# Mutating a nanobody against the immunity protein CdiI

The target was the ribonuclease toxin immunity protein CdiI from Pseudomonadota.

Target sequence: MDFPIVLEENLFPMQAFFNAMPARSLISVLTAFCGGVGAGFNDAVCEFPDELNEGETQFEGVRFYIFDEELTVASSEFFDVLSKVCFIYIERYPDMSEEVGDLLEKLAVRLRERDSSHPH

Starting nanobody, numbered sequentially rather than by an antibody scheme: QVQLQESGGGLVQPGGSLTLSCAASGYTSSIYFMGWFRQAPGKENEGVAAILTKSGYPTYADSVKGRFTISRDNAKDTVYLRMNSLKPEDTAIYYCASGGIAYLSPRSADYWGQGTQVTVSS

Here is the predicted structure of the unmutated complex.
Amino acid sequence: MDFPIVLEENLFPMQAFFNAMPARSLISVLTAFCGGVGAGFNDAVCEFPDELNEGETQFEGVRFYIFDEELTVASSEFFDVLSKVCFIYIERYPDMSEEVGDLLEKLAVRLRERDSSHPH
Amino acid sequence: QVQLQESGGGLVQPGGSLTLSCAASGYTSSIYFMGWFRQAPGKENEGVAAILTKSGYPTYADSVKGRFTISRDNAKDTVYLRMNSLKPEDTAIYYCASGGIAYLSPRSADYWGQGTQVTVSS
């Protein structure tokens, strides 16, 4: 595993997503997150409310699936865990620190704007 | 290069409030957060709060959520830590720090201030 993070047991779907994500995918995944687009690795999926189709049940925060387990976390908890994953990445690839930092800044702006409004 | 100067530490009673300040100079494009770390006697250094330098997005350790607020001035040269509902376990040397990724671990910090003592005691 490129990101062997350990979370509390009730956060297992989020842990499984980051444990399954390869390091080579981090930049593309961060870029997708900045556009409100999730990602999936094997059976582990990350989903944003922006991706919901008409008629689907709305949620706030970020949603994770692993098999039939579902978890929705607050944007702040998601961002804290993502920041840990990004720190592991730049310890391995220090030349990427500015690109990762810029993407995290962009994502932070999006999460704050989404949480402070309820777009349809 | 980056220089960090803390102020505002002191002695306060349990339940009291205190605000720390950190003035920064010498920024580079590789600095993505400013924040606060603390070290209590006999304990490891731990992250308290951080703020992203561009967006101003805050992060907090679980132990201080709801009690502490990190903020910055309009010029983005000074970061504040407003500490409310202080407890004896908040007693520590508080360090201003900055670095590349706002993960609340001492390993994420590249630059450190000198520290300011906060003591919460009856």

All structures and binding outcomes here were predicted by computer, and none was measured in an assay.

## Round 1: L52->F

The nanobody's L52, in CDR2, rested against target F79 and E105. Replacing it with phenylalanine was predicted to impair binding severely, and the starting design remained the incumbent. The variant had no reliable bound structure, so crowding by the larger, stiffer ring could only be inferred.

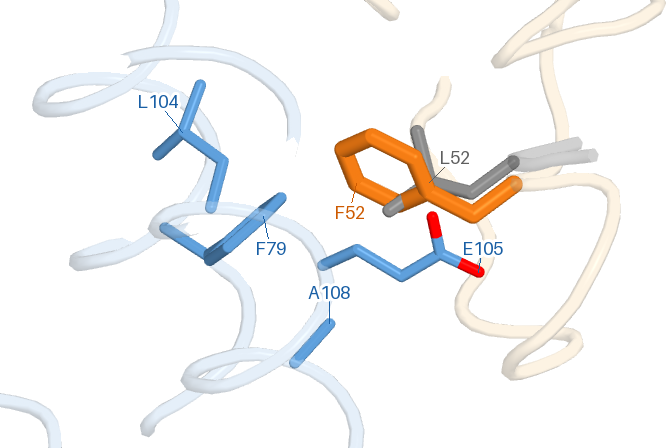
L52->F beside target F79, L104, E105 and A108, with the old side chain gray, the new one orange and the target's residues blue. Dashes in these pictures mark polar contacts in a single prediction; a bond that most other predictions lack is treated as absent in the text.

## Round 2: T59->N

T59 in CDR2 only grazed target D80. The asparagine variant underperformed badly in silico and was dropped. It could not be placed on the target with confidence, and so faint an original contact did not explain the loss. The branched threonine may have supported the nanobody's own strand.

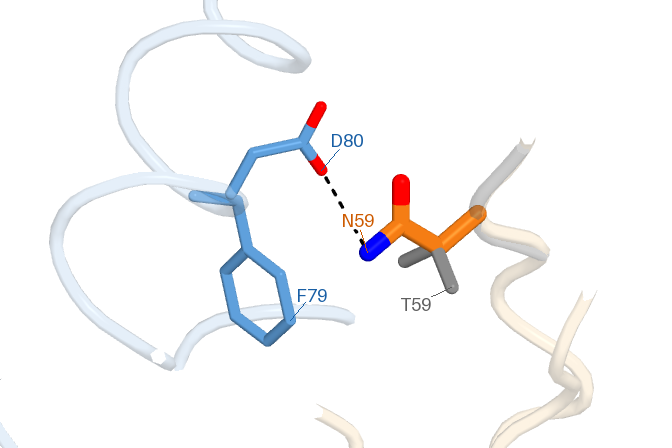
T59->N near target F79 and D80.

## Round 3: S30->D

S30 in CDR1 lay just within reach of target E98. Aspartate was predicted to be deleterious and was not kept. It made no lasting contact with the target, perhaps because its negative charge was repelled by that glutamate.

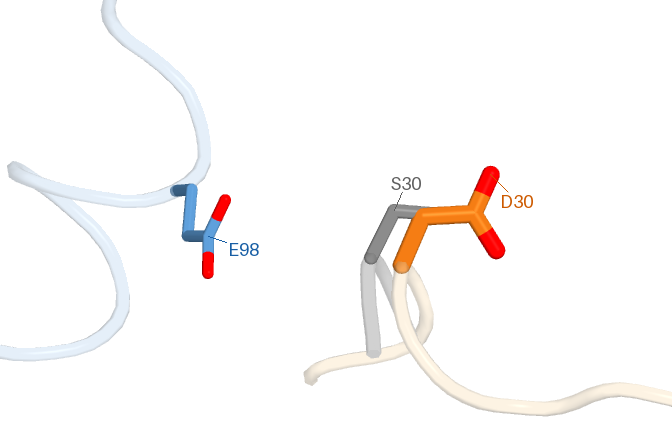
S30->D near target E98.

## Round 4: T28->S and Y32->H

Both mutations fell in CDR1. T28 had no persistent target contact, whereas Y32 lay against target E98, G101, D102 and E105, hydrogen-bonding to D102 and the backbone of E98. The pair was predicted to improve binding, and this design became the incumbent.

S28 also stayed off the target. H32 still packed against target E98 and G101 and bonded to both the side chain and backbone of D102, while the nanobody's I101 gained contact with target V100. The compact, polar ring may have fitted this acidic patch better, but neither mutation was tested alone, so neither could take the credit.

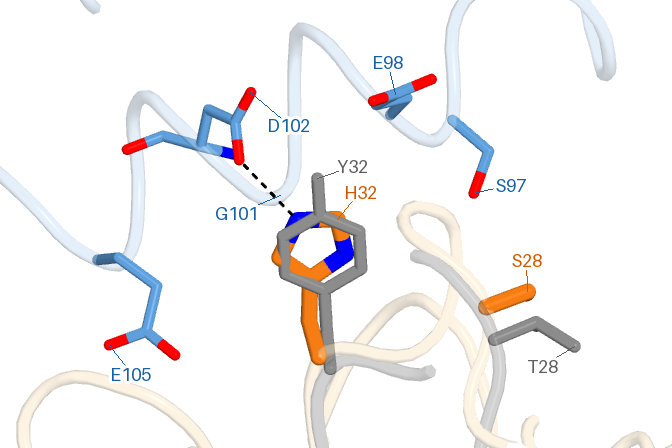
Y32->H and T28->S with target S97, E98, G101, D102 and E105.

## Round 5: T53->L

T53 in CDR2 used its backbone to hydrogen-bond to target E105. The leucine variant outperformed the incumbent in silico and was carried forward. L53 made the same bond and nothing new, leaving the gain unexplained by contacts. An effect on the loop's shape was one possibility.

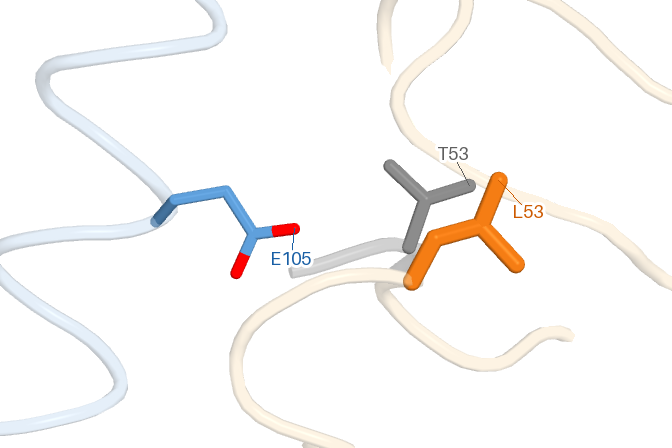
T53->L beside target E105.

## Round 6: R107->L

R107 in CDR3 leaned on target F87 and formed a salt bridge with target E91. Leucine was predicted to be strongly deleterious, so arginine stayed. L107 still touched F87 but had no charge to offer E91, suggesting that hydrophobic contact could not substitute for the ion pair.

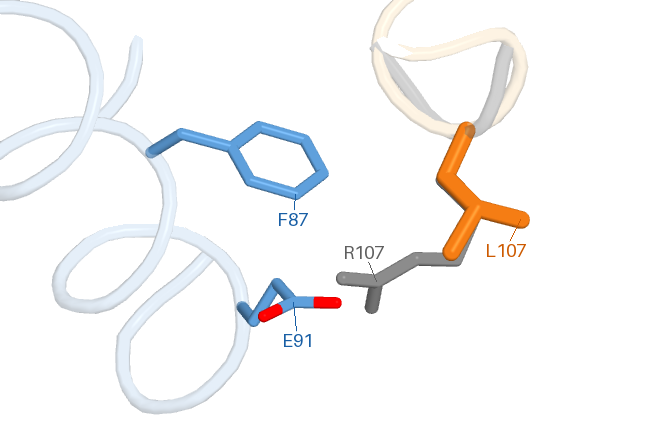
R107->L with target F87 and E91.

## Round 7: A102->P

A102 in CDR3 made only glancing contact with target S83. Proline was predicted to be beneficial and joined S28, H32 and L53 in the incumbent. P102 lightly brushed target F79, S83 and L104. Because proline restricts the backbone, it may have steadied the loop between the nanobody's I101 and Y103, both of which packed against the target.

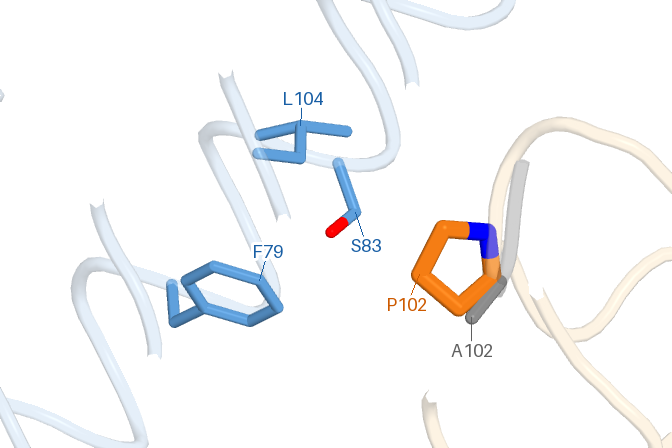
A102->P with target F79, S83 and L104.

## Round 8: Y57->K

Y57 in CDR2 nestled against target F79, A108 and R112. With lysine there, the design greatly underperformed in silico and was discarded. No dependable bound arrangement emerged. The mutation probably removed a broad packing surface while bringing a positive charge close to the target's arginine.

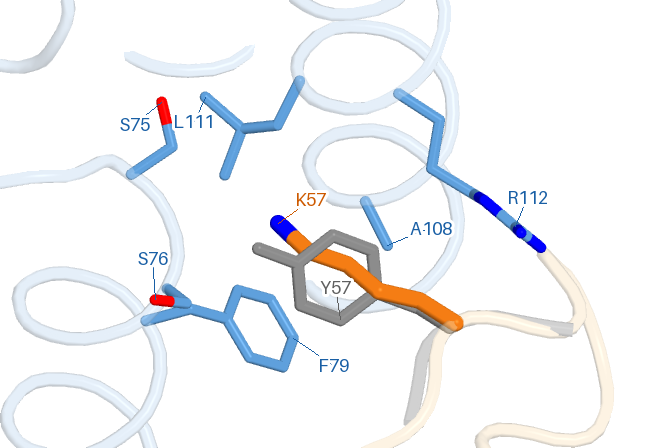
Y57->K laid onto the earlier design's pose, near target F79, A108 and R112.

## Round 9: Y103->N

Y103 in CDR3 spanned target S83, K84 and F87. Asparagine was predicted to impair binding sharply, and the incumbent stood. N103 retained only the F87 contact, presumably because a short amide could not cover the same surface as the ring.

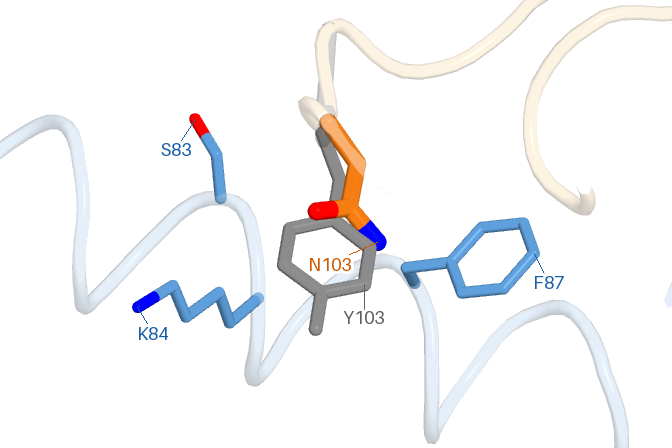
Y103->N with target S83, K84 and F87.

## Round 10: L52->F

This CDR2 mutation recurred on the updated incumbent, where L52 still touched target F79 and E105. It was again predicted to be highly deleterious and was rejected.

This time there was a structure to inspect, in which F52 reached target L104 and A108 as well as F79 and E105. However, the nanobody lost the hydrogen bonds from the L53 backbone and S55 side chain to target E105, and its H32 traded packing on target E98 for D102. The larger ring seemed to gain contacts at the expense of its neighbours' hydrogen bonds.

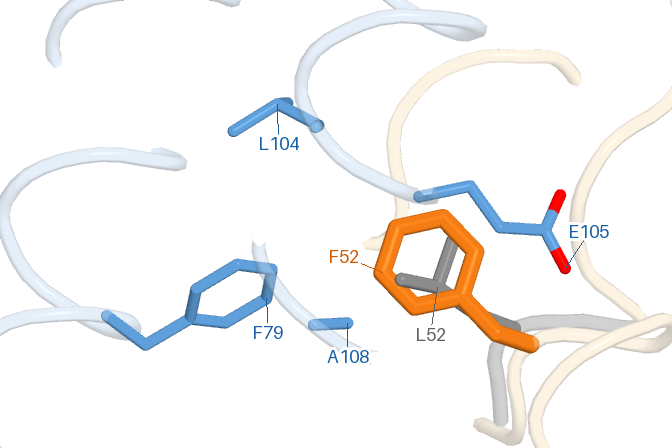
L52->F among target F79, L104, E105 and A108.

## Round 11: S55->R and R107->K

S55 in CDR2 bonded through its backbone to target E105 and R112, bonded through its hydroxyl to E105, and touched A108. R107 in CDR3 engaged target F87 and E91. The double mutant underperformed by a wide margin in silico, and neither change was kept.

No trustworthy complex was obtained. Arginine may have been too bulky for the serine's place, or lysine may have met E91 poorly despite keeping the charge. The two effects could not be separated.

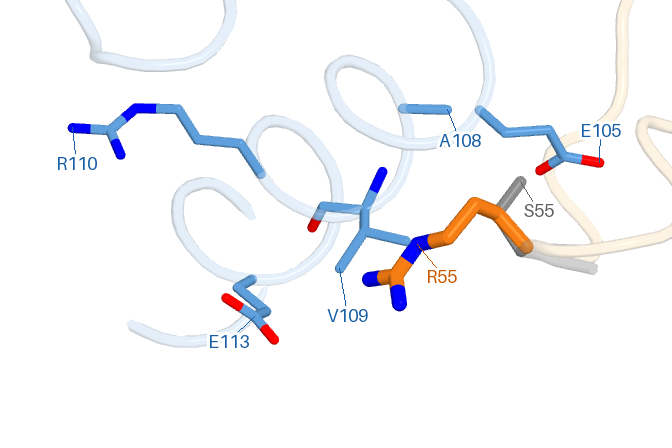
S55->R laid onto the earlier design's pose, near target E105, A108, V109, R110 and E113.

## Round 12: H32->K

H32 in CDR1 sat against target E98 and G101 and hydrogen-bonded to D102. Lysine was predicted to impair binding, so histidine was retained. K32 preserved the packing but exchanged the hydrogen bonds, including that to the D102 backbone, for a salt bridge with D102. Shape and bonding geometry apparently mattered more here than opposite charge.

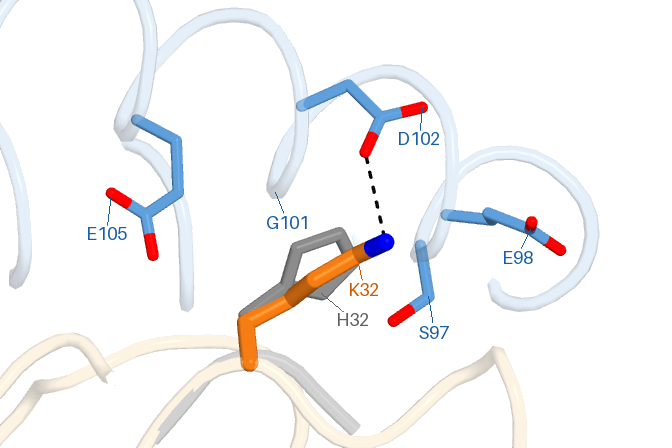
H32->K with target S97, E98, G101, D102 and E105.

## Round 13: Y103->G

This CDR3 mutation removed the side chain that covered target S83, K84 and F87. It was predicted to be severely deleterious and was set aside. The variant found no convincing binding position, plausibly because glycine both gave up the packing and loosened the loop.

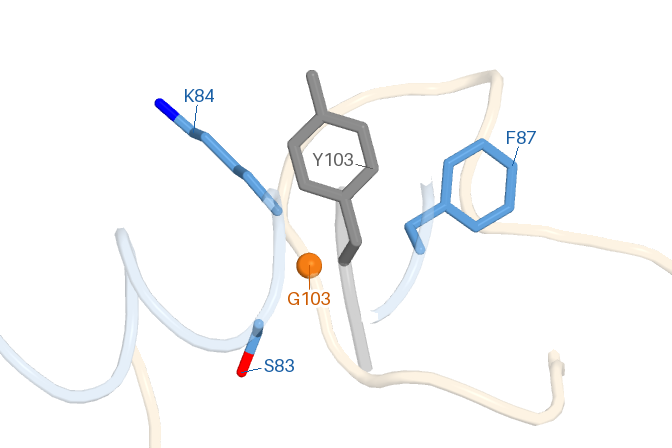
Y103->G near target S83, K84 and F87.

## Round 14: Y103->L

Leucine offered a hydrophobic, nonaromatic replacement for the CDR3 tyrosine lying on target S83, K84 and F87. It underperformed markedly in silico, leaving the incumbent unchanged. L103 held K84 and F87 but missed S83, and the nanobody's I101 lost contact with target C86. Hydrophobicity alone appeared insufficient without tyrosine's reach or flat face.

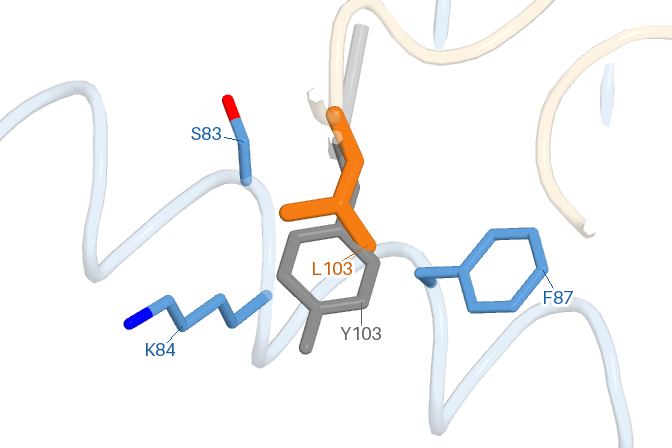
Y103->L beside target S83, K84 and F87.

## Round 15: G56->E

G56 in CDR2 made a hydrogen bond through its backbone to target R112. Glutamate was predicted to be roughly neutral and was not adopted. E56 lost that bond and merely skimmed R112, although attraction between the opposite charges may have compensated.

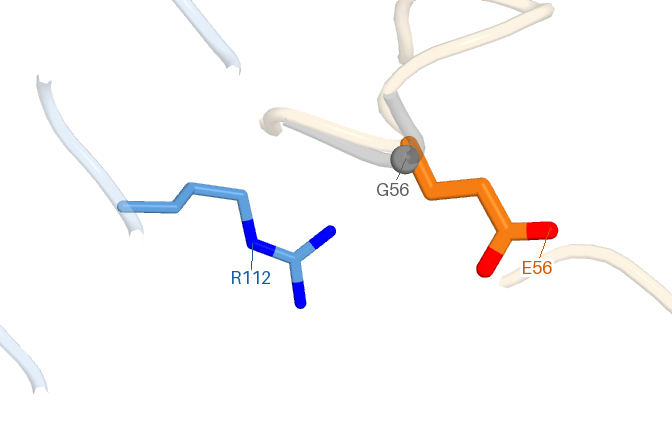
G56->E beside target R112.

## Round 16: S105->D

The nanobody's S105, in CDR3, had no sustained contact with the target. Aspartate was predicted to impair binding greatly, so serine remained. The bound structure became uncertain, and no direct contact accounted for this. The added charge might have disturbed the fold of CDR3.

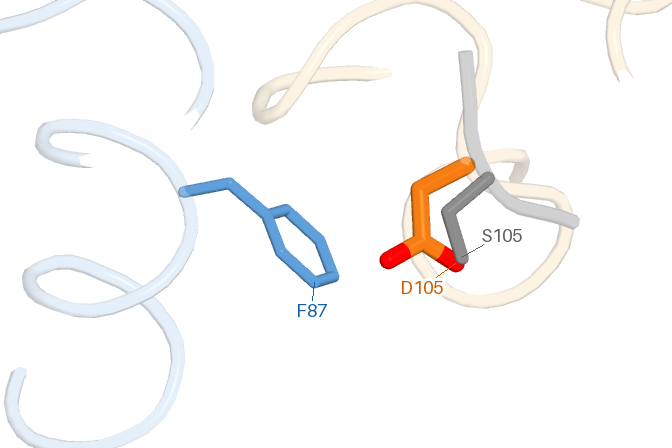
S105->D laid onto the earlier design's pose, with target F87.

## Round 17: Y57->E

Glutamate replaced the CDR2 tyrosine that rested on target F79, A108 and R112. The mutation was predicted to be strongly deleterious and was not carried forward. No reliable complex resulted, even though glutamate could in principle pair with R112. Since both charges had fared poorly here, loss of the ring was the likeliest shared cause.

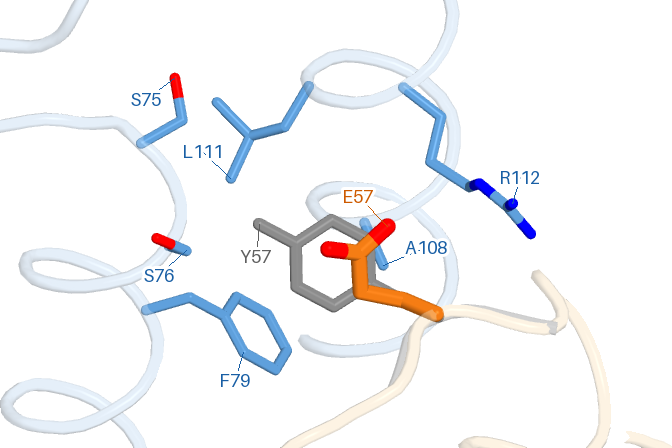
Y57->E laid onto the earlier design's pose, near target F79, A108 and R112.

## Round 18: Y103->P and R107->T

In CDR3, Y103 contacted target S83, K84 and F87, while R107 shared F87 and paired with target E91. The double mutant underperformed heavily in silico, and the incumbent held. Its placement on the target was unresolved. Losing both ring and charge probably undermined the packing around F87, though each mutation's share was unknown.

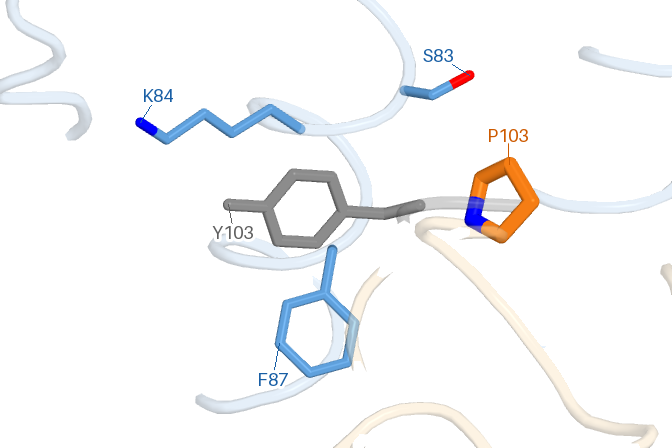
Y103->P laid onto the earlier design's pose, with target S83, K84 and F87.

## The resulting design

The best design was the one from round 7, carrying T28->S, Y32->H, T53->L and A102->P. It far outperformed the starting nanobody in silico, and its interface was predicted with confidence.

Final sequence: QVQLQESGGGLVQPGGSLTLSCAASGYSSSIHFMGWFRQAPGKENEGVAAILLKSGYPTYADSVKGRFTISRDNAKDTVYLRMNSLKPEDTAIYYCASGGIPYLSPRSADYWGQGTQVTVSS

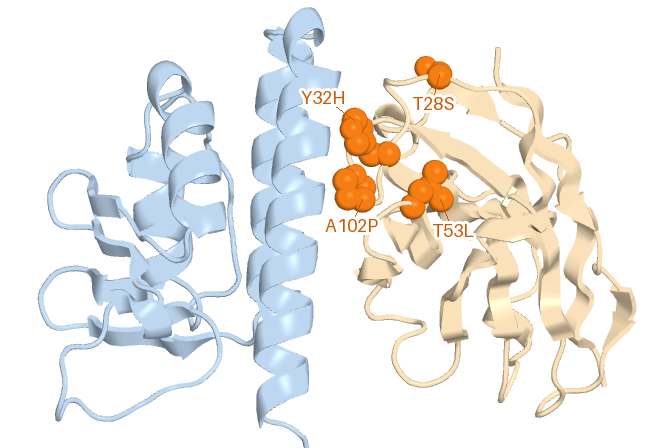
The whole final complex, with the target pale blue, the nanobody pale orange and the side chains that differ from the start as orange spheres.

## What CdiI wanted from a binder

In CDR3, the predictions favored packing around target F87: hydrophobic I101, which was never varied, aromatic Y103, and R107 with its salt bridge to target E91. Proline was preferred to alanine at nanobody position 102.

In CDR2, they favored the moderately sized L52 and aromatic Y57 against target F79, along with leucine at 53. The backbone of residues 53 to 55 and the small hydroxyl side chain of S55 supplied hydrogen bonds to target E105. In CDR1, they favored compact, hydrogen-bonding H32, introduced together with S28, against target E98, G101 and D102.

The predictions disfavored a bulkier ring at nanobody position 52, loss of the tyrosines at 57 and 103, and removal of the charge at 107. They also disfavored aspartate at 30 or 105 and asparagine at 59, although those positions had little or no target contact. Adding a complementary charge at 32, 56 or 57 brought no predicted gain in binding, so fit and hydrogen-bond geometry appeared to be the better guides on this surface.